# Fitting a nanobody to the helices of a DUF222 protein

How does a binder grip a surface with few large hydrophobic side chains? This site on a DUF222 domain-containing protein from Mycobacteriales spans two helical stretches, where glycines leave shallow patches among arginines, amides and acids. A partner has to cover those patches while satisfying the polar groups around them.

The target sequence: MSAVELLGQAQRILNEPRPDGLSSRMAAFLARQALEQLIEQRCERLGAPVAWASTRSKLVVLRSLDSEEAADSAAIAWNRLSSACHVHAFELQPSAAEVRHLCGVVASLLPA

The starting nanobody: QVQLVESGGGLVQVGGSLRLSCVVSGSVSNILGIGWYRQAPGKRREMVADIDIGGIANYAGSVKGRFTISRDNAKKTSYLQMNNVKPEDTGVYYCRLDWRGVYWGQGTQVTVSS

Every structure and outcome here was computed, not measured. Residues are numbered sequentially along each chain, without an antibody numbering scheme. Both chains have an Arg100.

## CDR3 and its neighbors

The first variant combined W99F and V102P in the binder's CDR3 loop. Trp99 grazed the target's Arg100 and Gly104, and Val102 rested against that arginine. The variant scored far below the start, with no reliable binding pose. Proline may have distorted the loop, though neither change was tested alone.

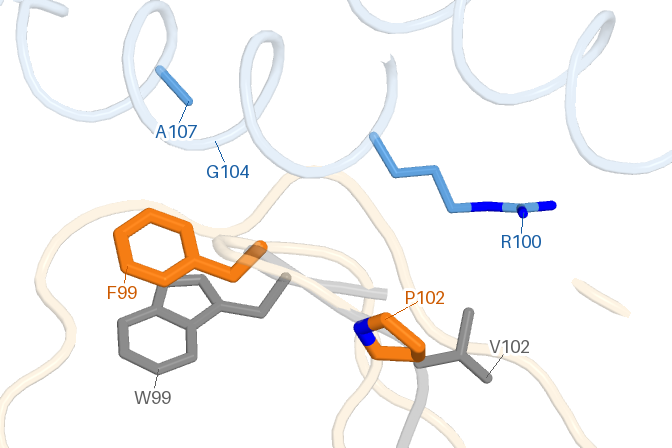
W99F and V102P near target Arg100, Gly104 and Ala107, with old side chains gray, new ones orange and target residues blue. The close-ups each come from a single predicted structure, whose polar contacts are dashed; the text follows the consensus of the predictions, so the two can differ.

Next came N30K, R96L and W99Y. Besides Trp99's light contacts, these involved Asn30's hydrogen bond to the backbone of target Ala107 and Arg96's to target Asn15. This too scored far below the start and could not be placed confidently. Losing those bonds may have outweighed any relief from removing Arg96's positive charge near the target's Arg100.

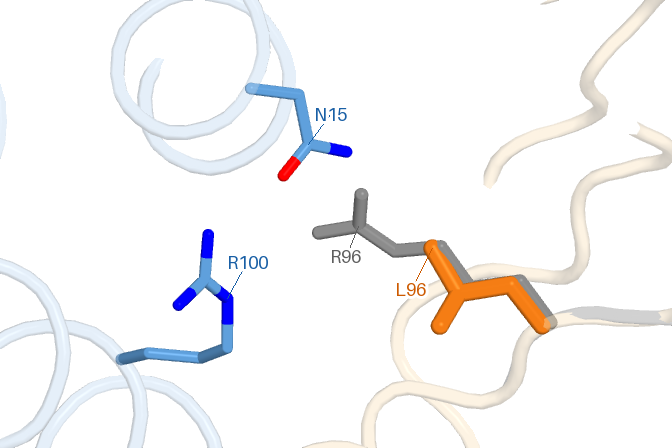
R96L laid onto the earlier pose, beside target Asn15 and Arg100.

I56Q, R100H and V102Y replaced an isoleucine that brushed target Arg12, an arginine lying on target His101 and Gly104, and the valine against target Arg100. The result fell below the start. Gln56 hydrogen-bonded to Arg12, His100 lay on Gly104 and Val105, and Tyr102 bonded to the target's Asn15 and Arg100. The binder's Asp98 gained a salt bridge to that arginine but lost its bond to Asn15, so the new polar contacts may have come at the expense of an existing one.

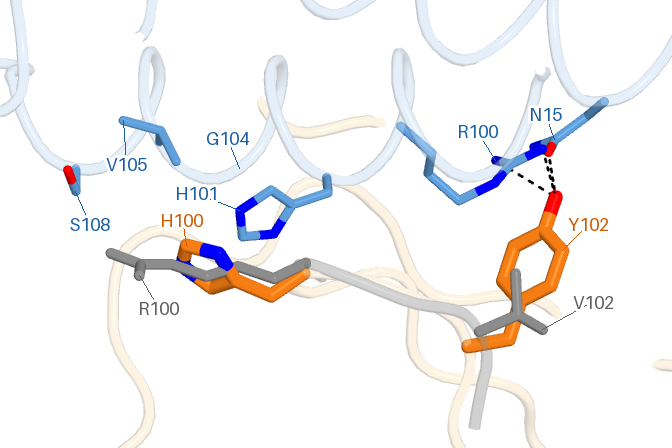
R100H and V102Y among target Asn15, Arg100, His101, Gly104 and Val105.

D98L and W99S changed the aspartate that hydrogen-bonded to target Gln11 and Asn15, along with the tryptophan beside it. The pair scored far below the start, and its placement was uncertain. Leucine cannot accept hydrogen bonds, which probably left those amides poorly satisfied.

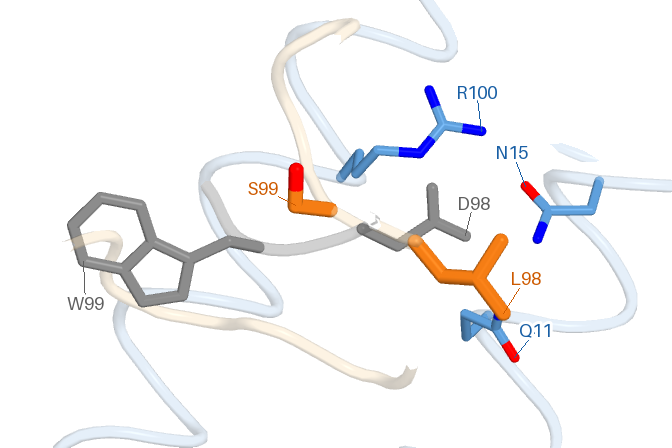
D98L and W99S laid onto the earlier pose, near target Gln11, Asn15 and Arg100.

## CDR1 and CDR2 across the two helical stretches

D52Y alone replaced a CDR2 aspartate that covered target Gly8 and formed a salt bridge with Arg12. It landed far below the start, without a dependable pose. In this setting, the ring apparently could not make up for the lost charge pair.

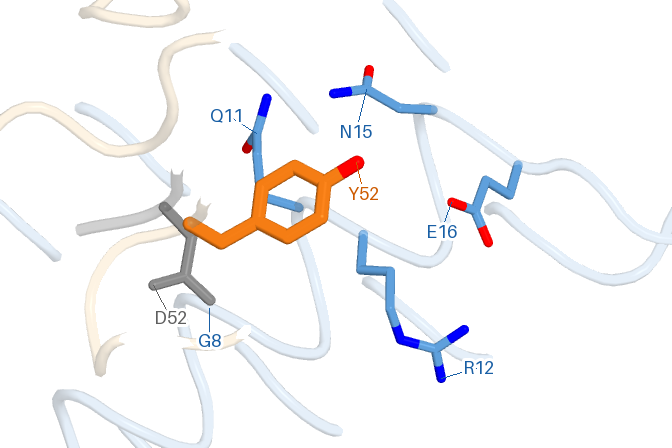
D52Y near target Gly8, Gln11, Arg12, Asn15 and Glu16.

Another variant carried L32T, N58Y and R100T. Leu32 had sat against target Cys103 and Gly104, Asn58 had skimmed Arg12, and the binder's Arg100 had lain on His101 and Gly104. It scored far below the start, with no convincing complex. The shorter threonines may have left the Gly104 patch uncovered.

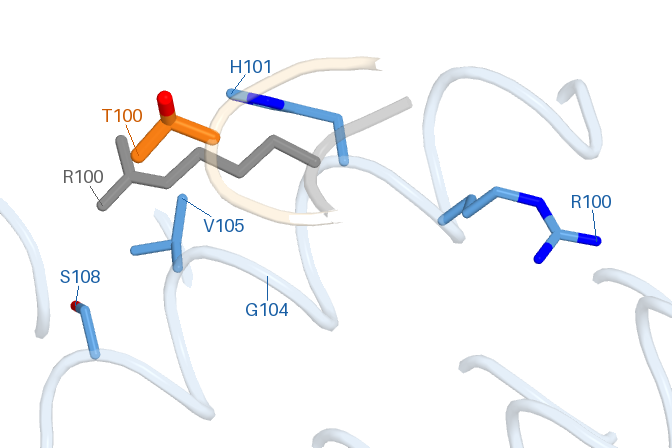
R100T beside target Arg100, His101, Gly104, Val105 and Ser108.

D52Y returned with S29R and W99L. Ser29 had no stable target contact, Asp52 paired with Arg12, and Trp99 made only glancing contacts. This combination scored above the start, and all three changes were carried forward.

Tyr52 spread over target Gly8, Gln11 and Arg12 and hydrogen-bonded to Asn15. Arg29 brushed the target around Ser108 and Leu110, Leu99 stayed peripheral, and the binder's Arg100 gained a backbone hydrogen bond with target His101. Since D52Y alone had fared so differently, the tyrosine seemed to depend on one or both companions, although their light contacts did not explain how.

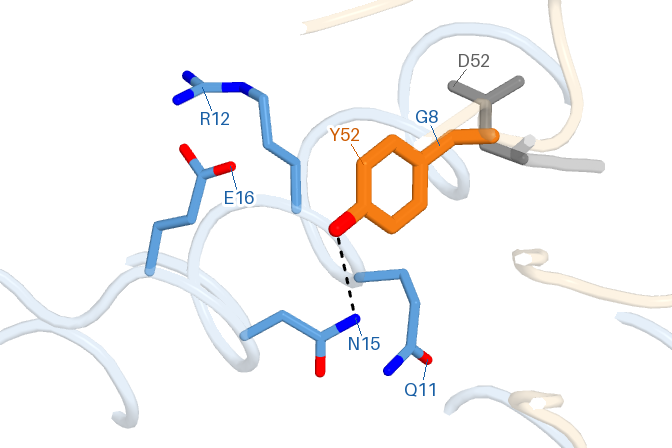
D52Y against target Gly8, Gln11, Arg12, Asn15 and Glu16.

G33A and A57L altered two residues with no consistent target contact. The variant came out above the best design so far, and both changes were kept. Ala33 just reached target Gln11 and Asn15, while Leu57 made no lasting contact. Nearby, the binder's Ile56 settled on Gly8 and Asn58 bonded to Glu16, though Tyr52 lost its hydrogen bond to Asn15. The benefit may have been indirect, through loop shape.

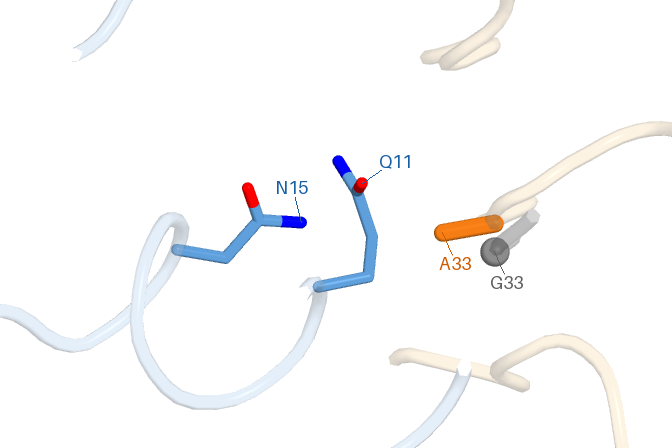
G33A beside target Gln11 and Asn15.

## Position 52 and its surroundings

A33G, Y52D and L99F removed the methyl near target Gln11 and Asn15, the ring spanning Gly8 to Asn15, and the leucine grazing target Arg100 and Gly104. They scored below the best design so far. Asp52 recovered the Arg12 salt bridge and Phe99 touched little, while Ile56 and Asn58 lost contacts. Reduced coverage of the helix was a plausible cause.

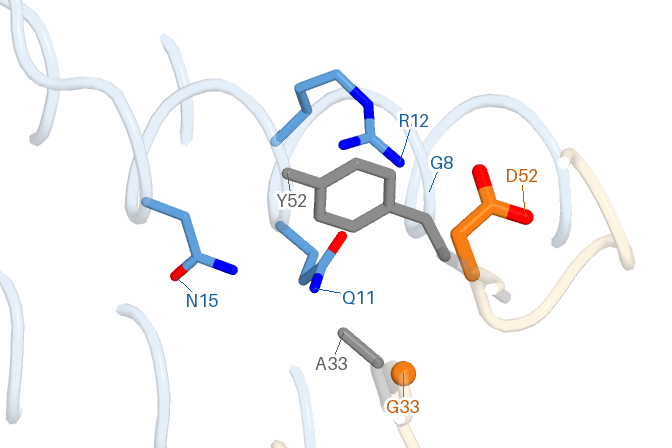
Y52D and A33G near target Gly8, Gln11, Arg12 and Asn15.

Y52H and R96L changed that same tyrosine and the arginine bonded to target Asn15. The score dropped far below the best design so far, and no trustworthy pose emerged. Both replaced residues had touched Asn15, so that amide may have lost too much support.

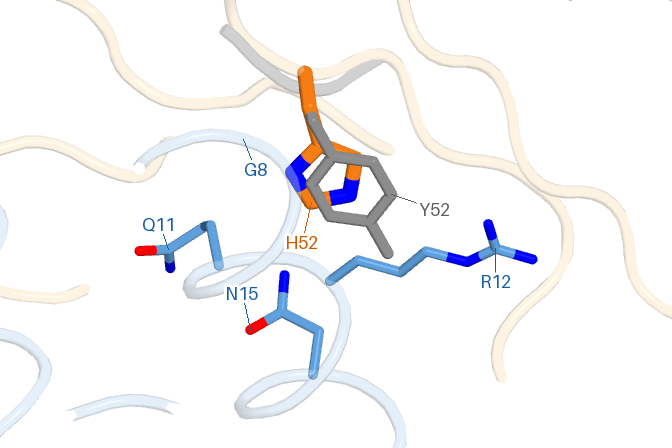
Y52H laid onto the earlier pose, by target Gly8, Gln11, Arg12 and Asn15.

Y52L tested the ring's contacts with target Gly8, Gln11, Arg12 and Asn15 in isolation. It scored below the best design so far. Leucine still touched Gln11 and Arg12 but reached neither of the others, and the binder's Asn58 lost its bond to Glu16. Hydrophobicity alone seemed insufficient without tyrosine's reach.

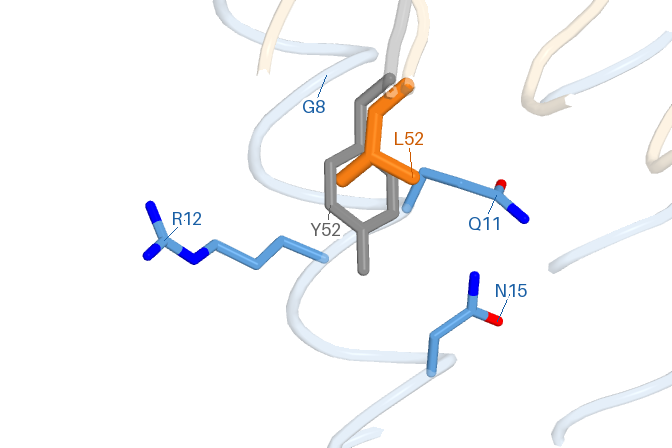
Y52L against target Gly8, Gln11, Arg12 and Asn15.

I56T replaced an isoleucine resting on target Gly8 and Gln9. This variant scored above the best design so far and took its place. Thr56 made no persistent contact, but the binder's Asp50 gained a hydrogen bond to target Asn15 as Tyr52 drew away from it. A smaller, polar side chain may have let CDR2 settle more comfortably.

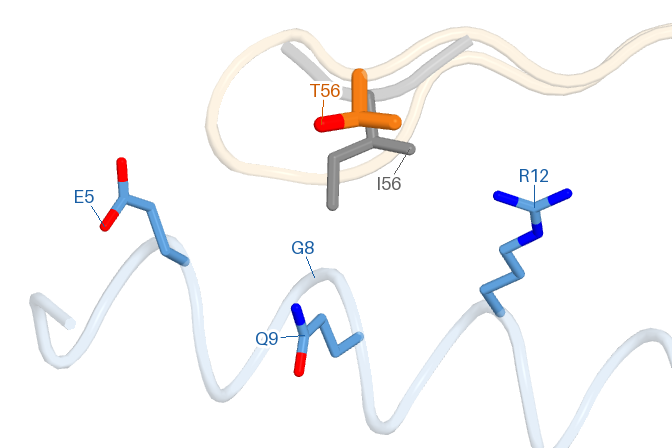
I56T near target Glu5, Gly8, Gln9 and Arg12.

N30V, Y52R and D98N came together. Asn30 had bonded to the target's Ala107 backbone, Tyr52 had covered Gly8, Gln11 and Arg12, and Asp98 had linked Gln11, Asn15 and target Arg100. The variant fell far below the best design so far, with no credible placement. A lost hydrogen bond, a lost salt bridge and a positive charge facing Arg12 could each have contributed.

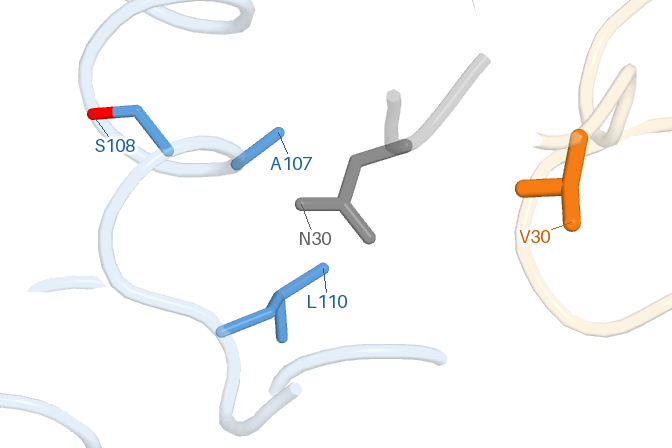
N30V laid onto the earlier pose, beside target Ala107, Ser108 and Leu110.

A33G and Y52D were then tried with Leu99 left in place, again removing the methyl by target Gln11 and Asn15 and the ring over Gly8, Gln11 and Arg12. They scored below the best design so far. Asp52 paired with Arg12, but the binder's Asp50 lost Asn15 and its Met47 lost Glu16. The salt bridge appeared a poor trade for what alanine and tyrosine together provided.

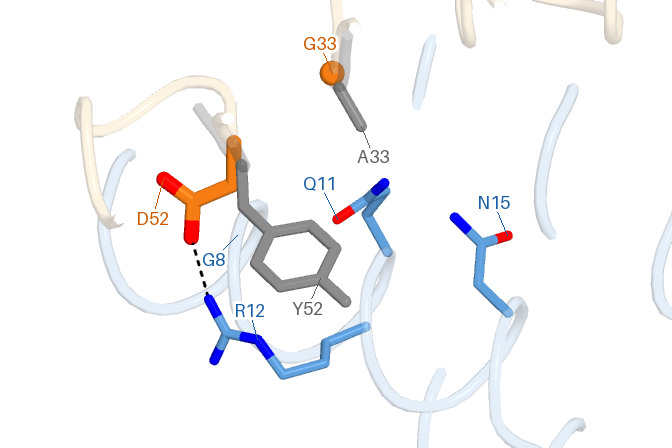
Y52D and A33G beside target Gly8, Gln11, Arg12 and Asn15.

## The patch around target Gly104

R100Y replaced the binder arginine that lay along target His101, Gly104 and Val105 and shared a backbone hydrogen bond with His101. On its own, it scored far below the best design so far and left the pose unresolved. A long, flexible side chain could probably follow this shallow surface better than a rigid ring.

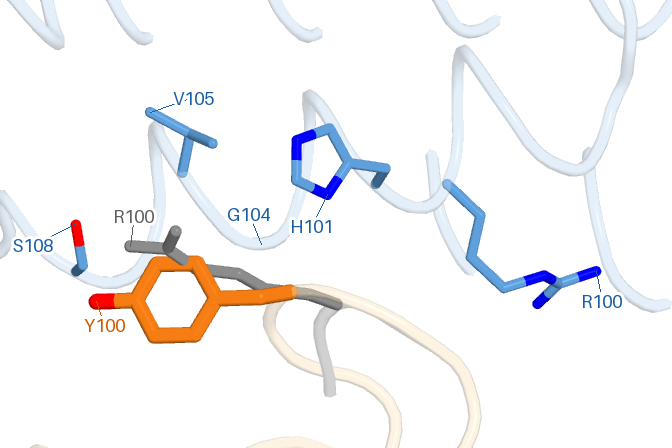
R100Y by target His101, Gly104, Val105 and Ser108.

L32I, R100F and G101S changed the same arginine, the leucine touching target Gln11 and Cys103, and a glycine skimming target Arg100. The outcome was far below the best design so far, again without a reliable complex. That fitted the result for a ring at binder position 100, though the other changes could also have hurt.

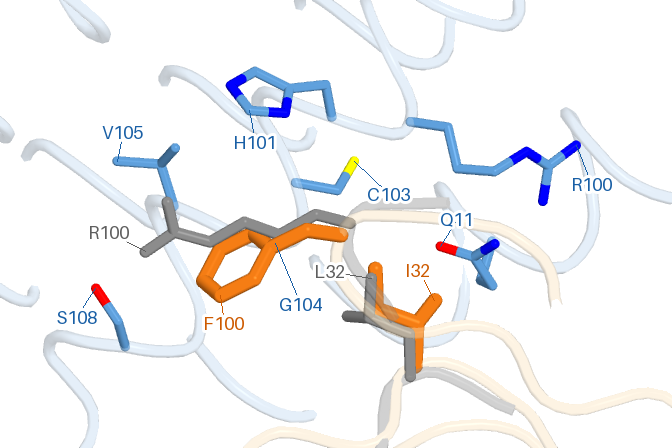
R100F and L32I laid onto the earlier pose, near target Gln11, His101, Cys103, Gly104 and Val105.

## CDR2 and CDR3 along the N-terminal helix

G54D and N58S replaced a glycine that just met target Val4 and an asparagine hydrogen-bonded to Arg12 and Glu16. The pair scored above the best design so far and was carried forward. Asp54 lay against Val4, Glu5 and Gly8, while Ser58 kept the Glu16 bond. The binder's Leu32 also gained contact with Leu7 and Ala107. Wider coverage may have helped despite the acid beside Glu5, but neither change could be credited separately.

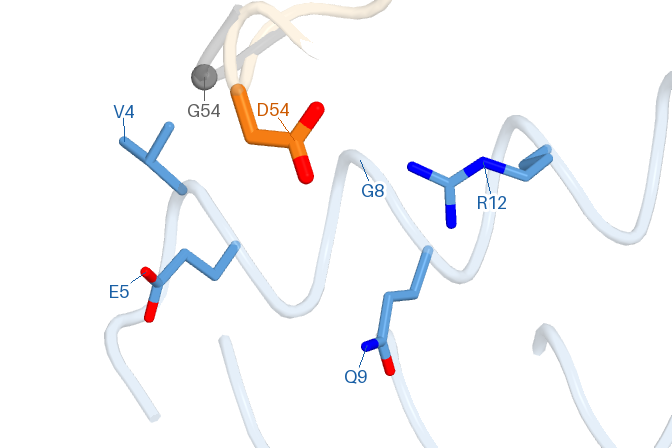
G54D against target Val4, Glu5, Gly8, Gln9 and Arg12.

S58I exchanged the serine bonded to target Glu16 for a hydrophobic residue. It scored about level with the best design so far, so serine stayed. Ile58 leaned on target Arg12, and Tyr52 took over from Asp50 in bonding to Asn15. Gains and losses apparently balanced.

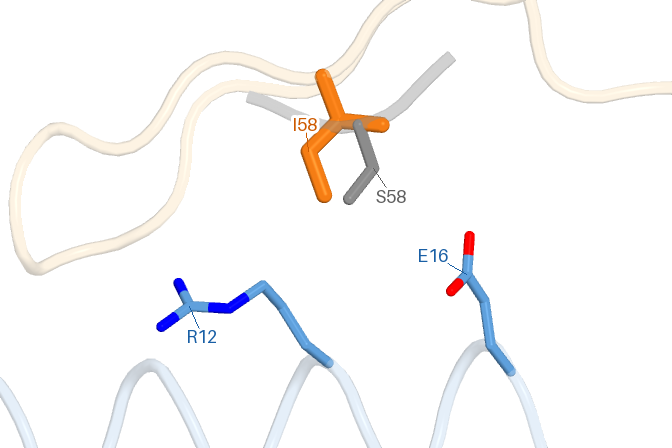
S58I between target Arg12 and Glu16.

D98G and L99R replaced the aspartate linking target Gln11, Asn15 and Arg100, and the lightly touching leucine next to it. The variant scored far below the best design so far. Gly98 held no regular contact, and Arg99 only grazed the target's Arg100 and Gly104. Removing an acid while adding a base near that arginine probably cost both hydrogen bonding and charge complementarity.

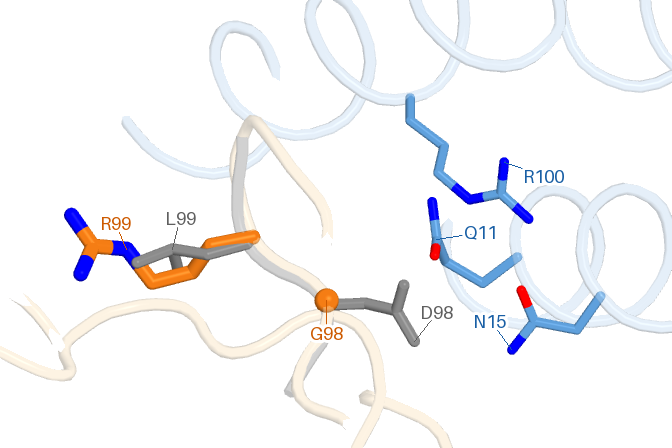
D98G and L99R near target Gln11, Asn15 and Arg100.

## The whole interface

The best design overall carried S29R, G33A, D52Y, G54D, I56T, A57L, N58S and W99L. It scored far above the start, with a confidently predicted interface.

Its sequence: QVQLVESGGGLVQVGGSLRLSCVVSGSVRNILAIGWYRQAPGKRREMVADIYIDGTLSYAGSVKGRFTISRDNAKKTSYLQMNNVKPEDTGVYYCRLDLRGVYWGQGTQVTVSS

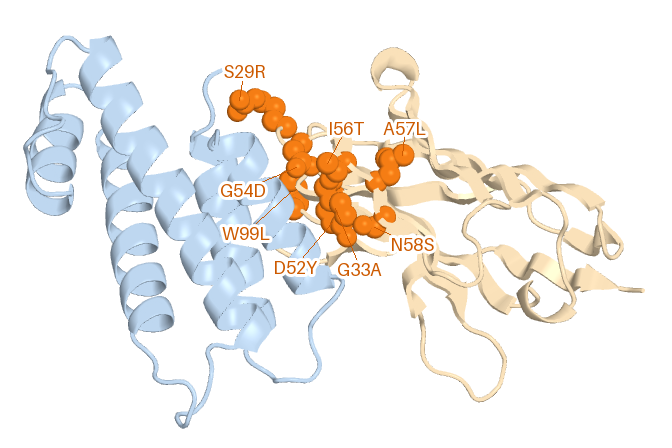
The final complex, with the target pale blue, the binder pale orange and side chains that differ from the start as orange spheres.

The predictions favored a polar core in the binder: Asp98 facing target Gln11, Asn15 and Arg100, with Arg96 and Asp50 also hydrogen-bonding to Asn15. Around it, they favored Asn30 against the Ala107 backbone, Leu32 bridging the helical stretches, and a long, flexible arginine at binder position 100 over Gly104 and Val105. Of these, only that arginine was tested alone.

In CDR2, the models preferred tyrosine at 52 across target Gln11, Arg12 and Asn15, but only once other changes accompanied it. Ile53 and Asp54 covered the start of that helix. Position 56 favored a small polar threonine, which ended up bonded to Arg12, while position 58 accepted either serine or isoleucine.

The predictions argued against rings at binder position 100, against removing the acid at 98, and against combinations that stripped hydrogen bonding from 30 or 96. They also cautioned against judging a change by its own contacts, because a side chain that touched the target less could still leave its neighbors better placed.